# Editing a nanobody against an Aquimarina DUF4375 protein

The starting design was a nanobody (VHH) modelled against a mostly helical surface of a DUF4375 domain-containing protein from Aquimarina. All structures and binding effects described here were computed, not measured.

Target sequence, possibly one domain of the protein: MSISDLDQKWFDFTGQYVDKLNQNNGDWSQLTKEEQELAALWRLEMDVHNGGFLQFFTNWGIDCYEHAIRCLKKIGAKKSLDIIRSSFTVIDKYKEDKRLKAYFDLYKLISEDDHTQLDLLDNQYWELPDNIQELTFRVYQVR

Starting nanobody: QVQLQESGGGLVQAGGSLRLSCAASGNTYENFRMGWYRQAPGKEREFVAAIRENGRTHYADSVKGRFTISRDNAKNTVYLQMNSLKPEDTAVYYCASAFLLYWGQGTQVTVSS

The two are predicted to dock like this:
């Protein structure tokens, strides 16, 4: 099986749960726990590999983060989990900032030093420290 | 649909140089992070280099100082300039878009001593 075949199967498998979430207007409660995990993992992978953790948090917020870390723990992606937790620590500094009306405001509020820290964490994640695709298939059964 | 086509691989002696190209077609409205990964026989794929939409770059430690990633957004093309090549750089090199779904077919780079 080629790299592209495994990635395509993973994309198709996880993406169906994002489709379900979207069909339910973003209401996570309409998904089972396992479906929440897989939908959040899809969103994490797509956004972090596009615009990094800042893009992920501004688009999807803390609810998606919580489902994503539950998924990363379950599949044993320990290095990736450590990285995303570090990125959350940076974002979480801003939770008491009264200028934070919506997560999109983080683009304006993030200090230069915190933006640099998020960039470094993005770089670590992009080095593929865990084989997310393989770990996903080991743990989640396709029905 | 995004399609990626790598070119520029080949056989080169140690210490030599090659320039890889990755032409993107299809969805040209999106400015994505682009990257190069490589895979040697029997090994997992390895990150090589990435370039962000804004031009900022990141390199694996093993290639830093020897390889340079760049992009030409007018041509939707990403380049990898590889200098001071070593036998351990031997691999199939893949271009990848921001989404892990979009990979090219790969181009073989072989570095002989």
């Amino acid at each position: 099986m080629s790299i592209s075949d495994l990635d395509q199967k993973w994309f198709d498998f996880t993406g169906q749960y994002v489709d379900k979430l979207n069909q339910n207007n973003g209401d996570w409660s309409q998904l089972t726990k396992e479906e929440q995990e897989l939908a959040a993992l899809w969103r994490l992978e797509m956004d972090v590999h596009n615009g990094g953790f800042l893009q992920f948090f501004t688009n999807w917020g803390i609810d998606c983060y919580e489902h994503a870390i539950r998924c990363l723990k379950k599949i044993g992606a320990k290095k990736s989990l450590d990285i995303i937790r570090s990125s959350f620590t940076v974002i979480d500094k801003y939770k008491e900032d009264k200028r934070l009306k919506a997560y999109f405001d983080l683009y304006k509020l993030i200090s230069e030093d915190d933006h640099t820290q998020l960039d470094l964490l993005d770089n670590q994640y992009w080095e593929l420290p865990d084989n997310i695709q393989e770990l996903t298939f080991r743990v989640y059964q396709v029905r | 649909q995004v399609q990626l086509q790598e070119s520029g691989g080949g056989l080169v002696q140690a210490g030599g140089s090659l320039r890889l190209s990755c032409a993107a077609s299809g969805n040209t409205y999106e400015n994505f992070r682009m990257g190069w990964y490589r895979q040697a026989p029997g090994k997992e794929r390895e990150f090589v280099a990435a370039i962000r939409e804004n031009g900022r770059t990141h390199y694996a430690d093993s290639v830093k100082g020897r390889f340079t990633i760049s992009r030409d957004n007018a041509k939707n093309t990403v380049y990898l300039q590889m200098n001071s090549l070593k036998p351990e750089d031997t691999a199939v090199y893949y271009c990848a878009s921001a989404f892990l779904l979009y990979w090219g077919q790969g181009t073989q780079v072989t570095v002989s001593s």

Residues are numbered sequentially along each chain, not by an antibody convention. In CDR2, binder Arg52 and Arg56 faced an acidic patch formed by target Asp119 and Asp122. Binder Arg33, Ala50 and Arg52 gathered around target Trp126, while CDR3 lay against target Phe11, Met46, His49 and Asn50. The framework also took part, with binder Arg45 and Trp103 meeting target Ile3 and Asp7.

Each candidate was made by editing the parent, meaning the best nanobody up to that point.

## 1. Arg33→Lys and Arg52→Ile

Engineered into the parent, Arg33→Lys in CDR1 and Arg52→Ile in CDR2 greatly loosened predicted binding. Both arginines had rested on target Trp126. Arg33 had also hydrogen-bonded to the backbone of target His49, and Arg52 had formed salt bridges with target Asp119 and Asp122.

The candidate could not be placed reliably, so its contacts were unknown. Lysine lacks arginine's flat guanidinium group and isoleucine has no charge, so either edit could have hurt. Neither was kept.

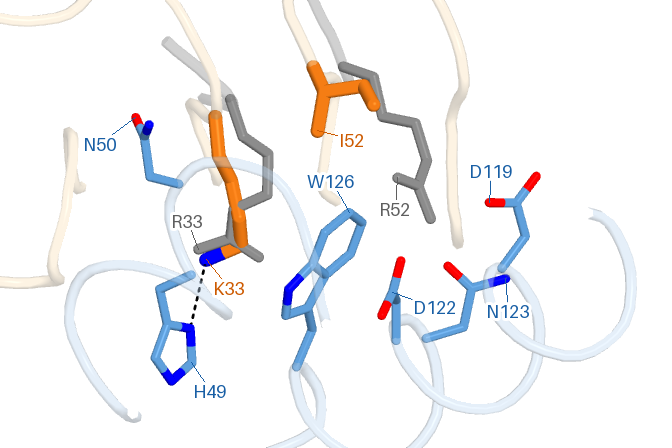
Arg33→Lys and Arg52→Ile, with old side chains in gray, new ones in orange and target residues, including His49, Asp119, Asp122 and Trp126, in blue. Throughout, dashed lines are the polar contacts of just the one model drawn; a bond that most other predictions lack is treated as absent in the text.

## 2. Phe32→Asn

With Phe32→Asn in CDR1, predicted binding came out stronger than for the parent. The phenylalanine had only grazed target Asn50. The asparagine settled against that residue, made a hydrogen bond to it involving the backbone, and formed another to target Gln55. A small amide probably suited these polar neighbors better than a nonpolar ring. This candidate became the parent.

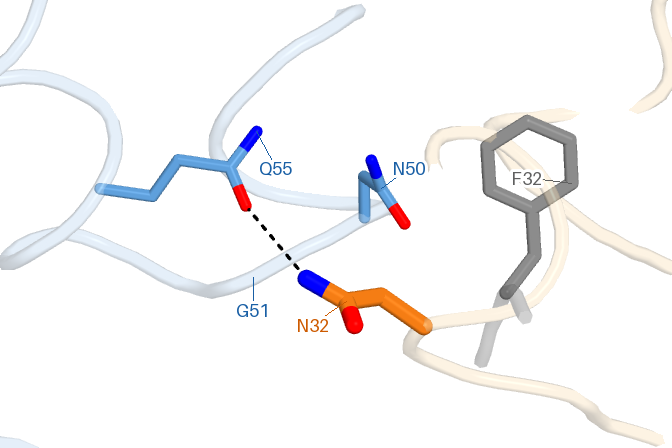
Phe32→Asn beside target Asn50, Gly51 and Gln55.

## 3. Arg56→Tyr

Arg56→Tyr in CDR2 appeared detrimental to modelled binding. The arginine had formed a salt bridge with target Asp119, whereas the tyrosine found no lasting partner. Losing a positive charge beside the acidic patch was the likely cost, and Arg56 stayed.

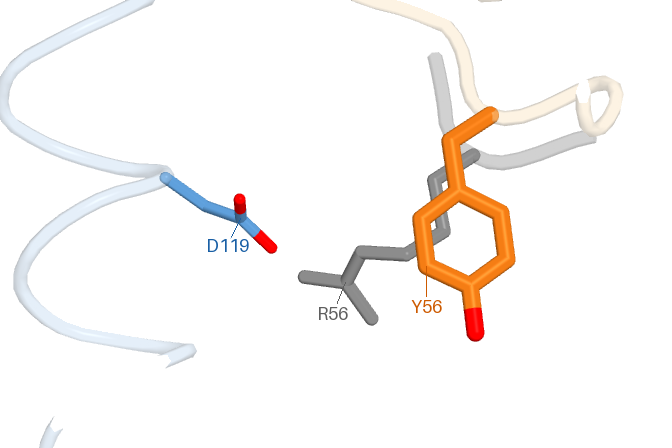
Arg56→Tyr with target Asp119.

## 4. Tyr29→Phe

Introduced into CDR1, Tyr29→Phe weakened predicted binding relative to the parent. The edit removed only a hydroxyl group, and neither residue touched the target consistently, so the contacts did not explain the loss. The edit was dropped.

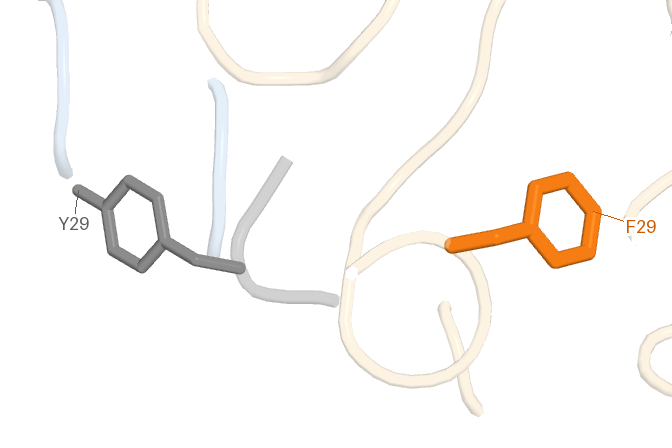
Tyr29→Phe, with the old binder overlaid on the new pose and no target residue near enough to draw.

## 5. Tyr102→Asn

With Tyr102→Asn in CDR3, computed binding was about equal to the parent's. Neither the ring nor the smaller amide held a steady contact with the target, consistent with a position that contributed little directly. The parent kept its tyrosine.

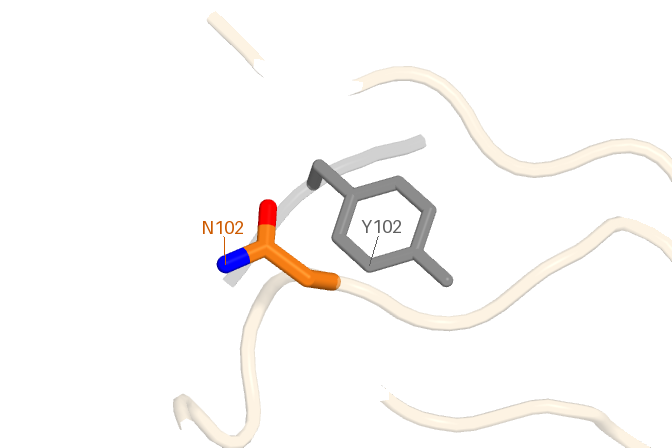
Tyr102→Asn, with no target residue close enough to show.

## 6. Arg52→Lys

Arg52→Lys in CDR2 was predicted to harm binding. Lysine retained the salt bridges to target Asp119 and Asp122 and still lay against target Trp126. However, it lost the packing against target Asp119 and the hydrogen bonds to that residue's backbone and to target Asn123. Elsewhere, binder Leu101 gained a contact with target Gln8.

Charge alone was apparently insufficient here: arginine's broad guanidinium can donate hydrogen bonds to more widely spaced partners than lysine's amine. Arg52 was retained.

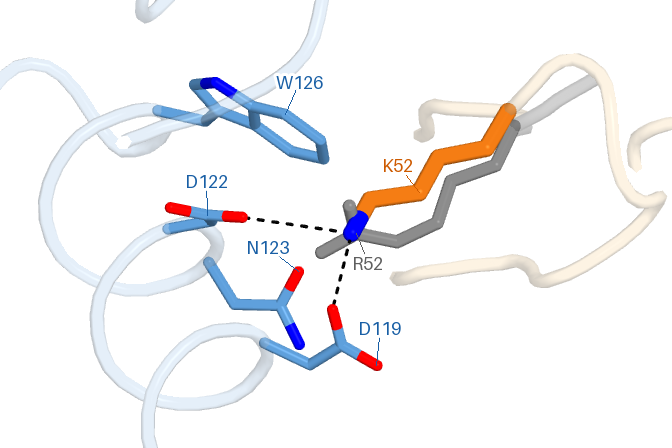
Arg52→Lys among target Asp119, Asp122, Asn123 and Trp126.

## 7. Ala98→Ile

Built into the parent's CDR3, Ala98→Ile sharply weakened predicted binding. The alanine had sat against target Asn50, and no dependable pose emerged with isoleucine. A bulky, β-branched side chain may not have fitted, although crowding remained an inference. The edit was discarded.

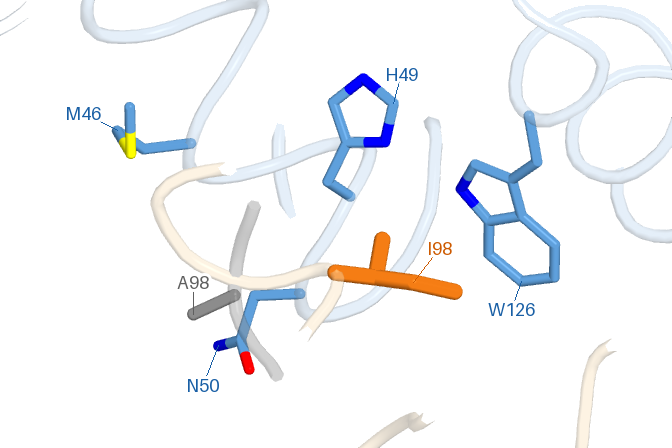
Ala98→Ile with target Met46, His49, Asn50 and Trp126.

## 8. Asn31→Ile

With Asn31→Ile in CDR1, modelled binding came out stronger than the parent's. Both residues merely brushed target Asn50, but neighboring binder Glu30 gained a backbone hydrogen bond to it. The benefit may therefore have come from a shift in how the loop sat. The edit was carried forward.

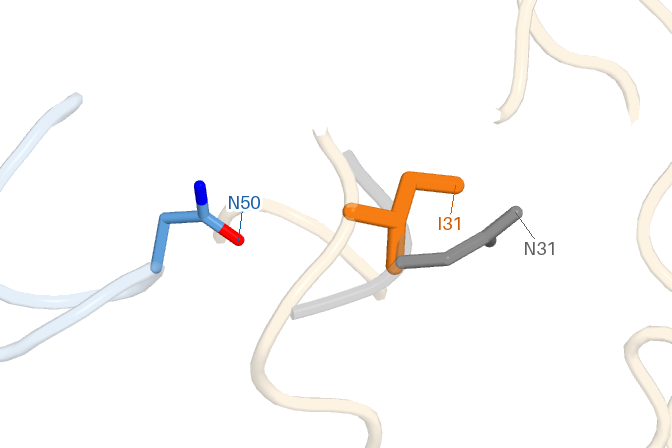
Asn31→Ile near target Asn50.

## 9. Ile31→Leu

Ile31→Leu appeared inconsequential for predicted binding. Like isoleucine, leucine made only glancing contact with target Asn50, suggesting that the branching of this CDR1 side chain mattered little. Ile31 remained.

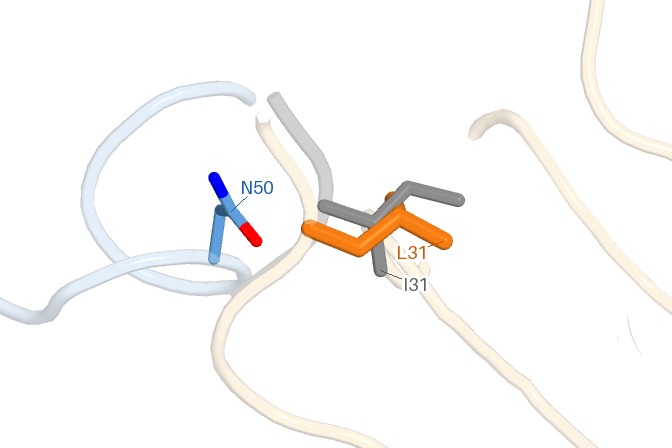
Ile31→Leu near target Asn50.

## 10. Phe99→Ser

Engineered into the parent, Phe99→Ser in CDR3 tightened predicted binding. The phenylalanine, which had met target Met46 in the starting design, only skimmed target Phe11 and His49 in this parent. Serine sat against target Met46. Removing a large, poorly engaged ring may have let the loop settle closer, and this candidate became the parent.

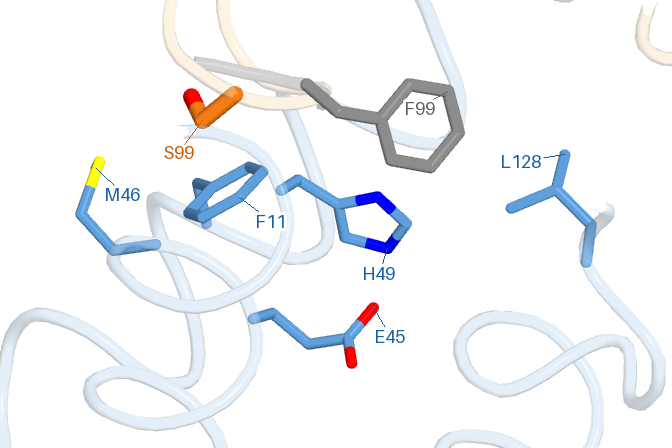
Phe99→Ser with target residues including Phe11, Met46 and His49.

## 11. Arg52→Asn and Leu101→Arg

With Arg52→Asn in CDR2 and Leu101→Arg in CDR3, computed binding came out far weaker than for the parent. Asn52 held no stable contact, giving up the salt bridges to target Asp119 and Asp122 and the packing against target Trp126. Arg101 kept leucine's contact with target Phe11 and added target Met46.

CDR1 also lost contacts: binder Asn32 left target Gly51, and binder Arg33 lost its packing against target His49 and its backbone hydrogen bond to target Asn50. Given candidate 6, removing Arg52 was a plausible cause, but the two edits could not be separated. Both were dropped.

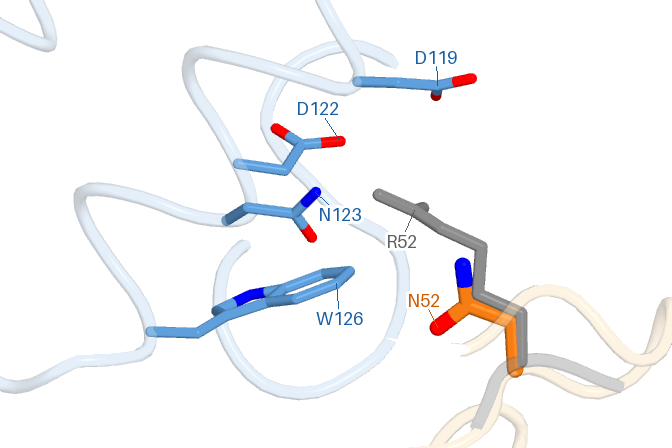
Arg52→Asn with target Asp119, Asp122, Asn123 and Trp126.

## 12. Tyr29→Ser and Ala98→Gly

Together, Tyr29→Ser in CDR1 and Ala98→Gly in CDR3 appeared beneficial to predicted binding. Position 29 had no steady target partner before or after. Ala98 had shared a backbone-to-backbone hydrogen bond with target Asn50, whereas Gly98 only lightly touched target His49 and Asn50.

These contacts did not account for the gain. Smaller residues might have eased the fit of the loops, but neither edit could be credited alone. Both were carried forward.

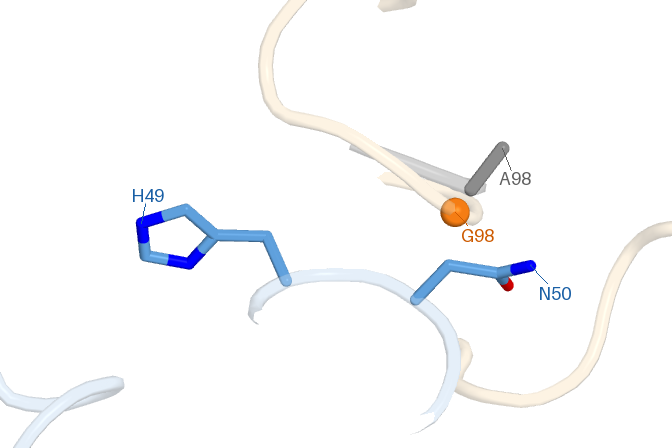
Ala98→Gly beside target His49 and Asn50.

## 13. Glu30→Asp

Placed in the parent's CDR1, Glu30→Asp roughly preserved modelled binding. The shorter acid kept the charge and the backbone hydrogen bond to target Asn50. Hydrogen bonds from binder Arg45 to target Gln133 and from binder Arg52 to target Asn123 disappeared without an evident net cost. Glu30 stayed.

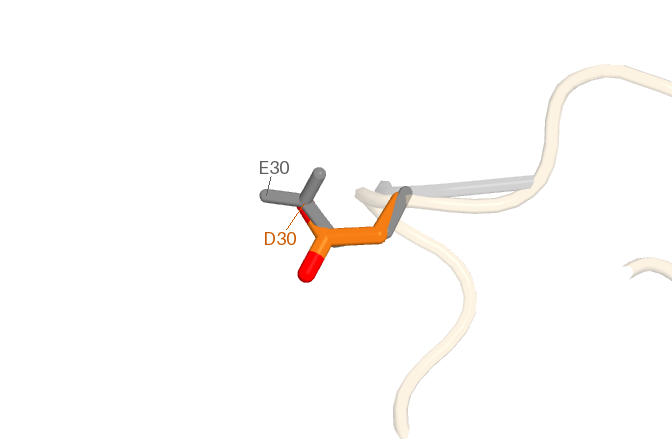
Glu30→Asp, with no target residue near enough to draw.

## 14. Leu100→Ile and Leu101→Phe

With Leu100→Ile and Leu101→Phe in CDR3, predicted binding was about level with the parent's. Position 100 still rested on target His49, while position 101 exchanged target Phe11 for target Asp7, Trp10 and Met46.

In the framework, binder Gln39 gained contact with target Ile3 as binder Trp103 lost it, and binder Arg45 let go of target Leu128 and Gln133. Gains and losses may have cancelled. The parent was unchanged.

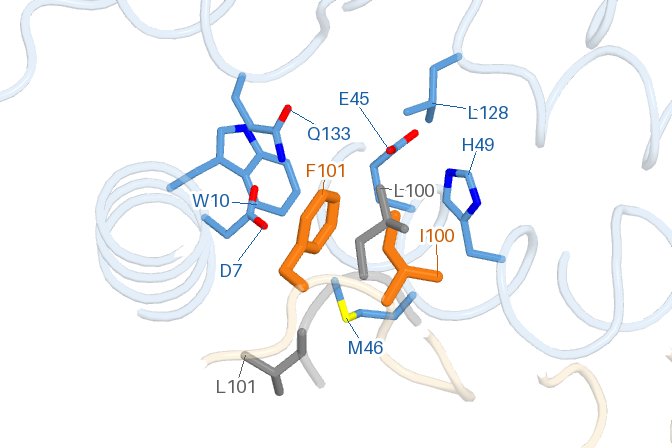
Leu100→Ile and Leu101→Phe with target residues including Asp7, Trp10, Met46 and His49.

## 15. Arg33→Asp and Leu101→Tyr

Arg33→Asp in CDR1, paired with Leu101→Tyr in CDR3, appeared severely detrimental to computed binding. Asp33 still touched target Asn50 and Trp126, but lost arginine's packing against target His49 and its hydrogen bonds to the backbones of target His49 and Asn50. Binder Asn32 also lost target Gly51, while Tyr101 kept leucine's contact with target Phe11.

The contacts pointed toward the shortening and charge reversal at position 33, though that edit was not tested alone. Neither edit was kept.

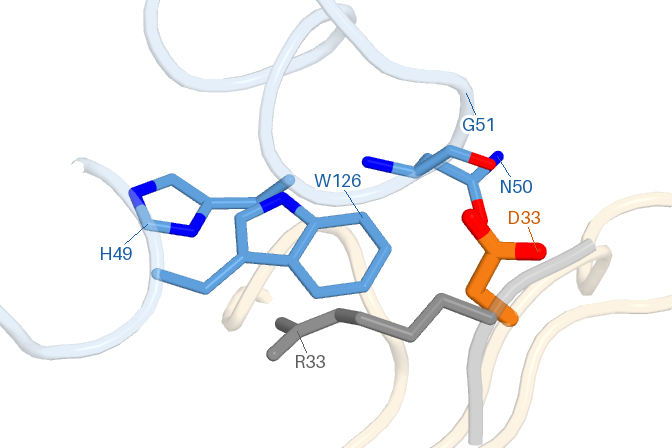
Arg33→Asp with target His49, Asn50, Gly51 and Trp126.

## The final design and what the predictions favor

Candidate 12 was the overall best, carrying Tyr29→Ser, Asn31→Ile, Phe32→Asn, Ala98→Gly and Phe99→Ser. Its predicted binding was far better than the starting design's, and its interface was modelled with confidence.

Final nanobody: QVQLQESGGGLVQAGGSLRLSCAASGNTSEINRMGWYRQAPGKEREFVAAIRENGRTHYADSVKGRFTISRDNAKNTVYLQMNSLKPEDTAVYYCASGSLLYWGQGTQVTVSS

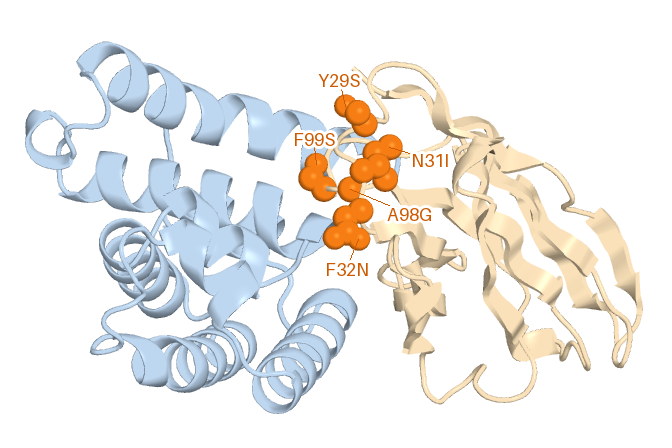
The whole final complex, with the target in pale blue, the binder in pale orange and side chains that differ from the start as orange spheres.

The predictions favor arginine at binder positions 52 and 56, facing the target's acidic patch. They probably favor it at 33 too, where it spanned target His49, Asn50 and Trp126. Around target Met46 and Asn50, they favor compact binder residues: Asn32, Ser99 and Gly98, the last tested only alongside Ser29. Isoleucine and leucine served about equally at 31.

Binder Leu100 and Leu101 supplied nonpolar packing against target His49 and Phe11. Binder Tyr37, Arg45, Phe47, Ala50, His58, Tyr94 and Trp103 completed the interface, but were never varied.

The predictions argue against replacing the arginines at 33, 52 and 56, even with lysine at 52. They also disfavor isoleucine at 98 and phenylalanine at 29, 32 or 99.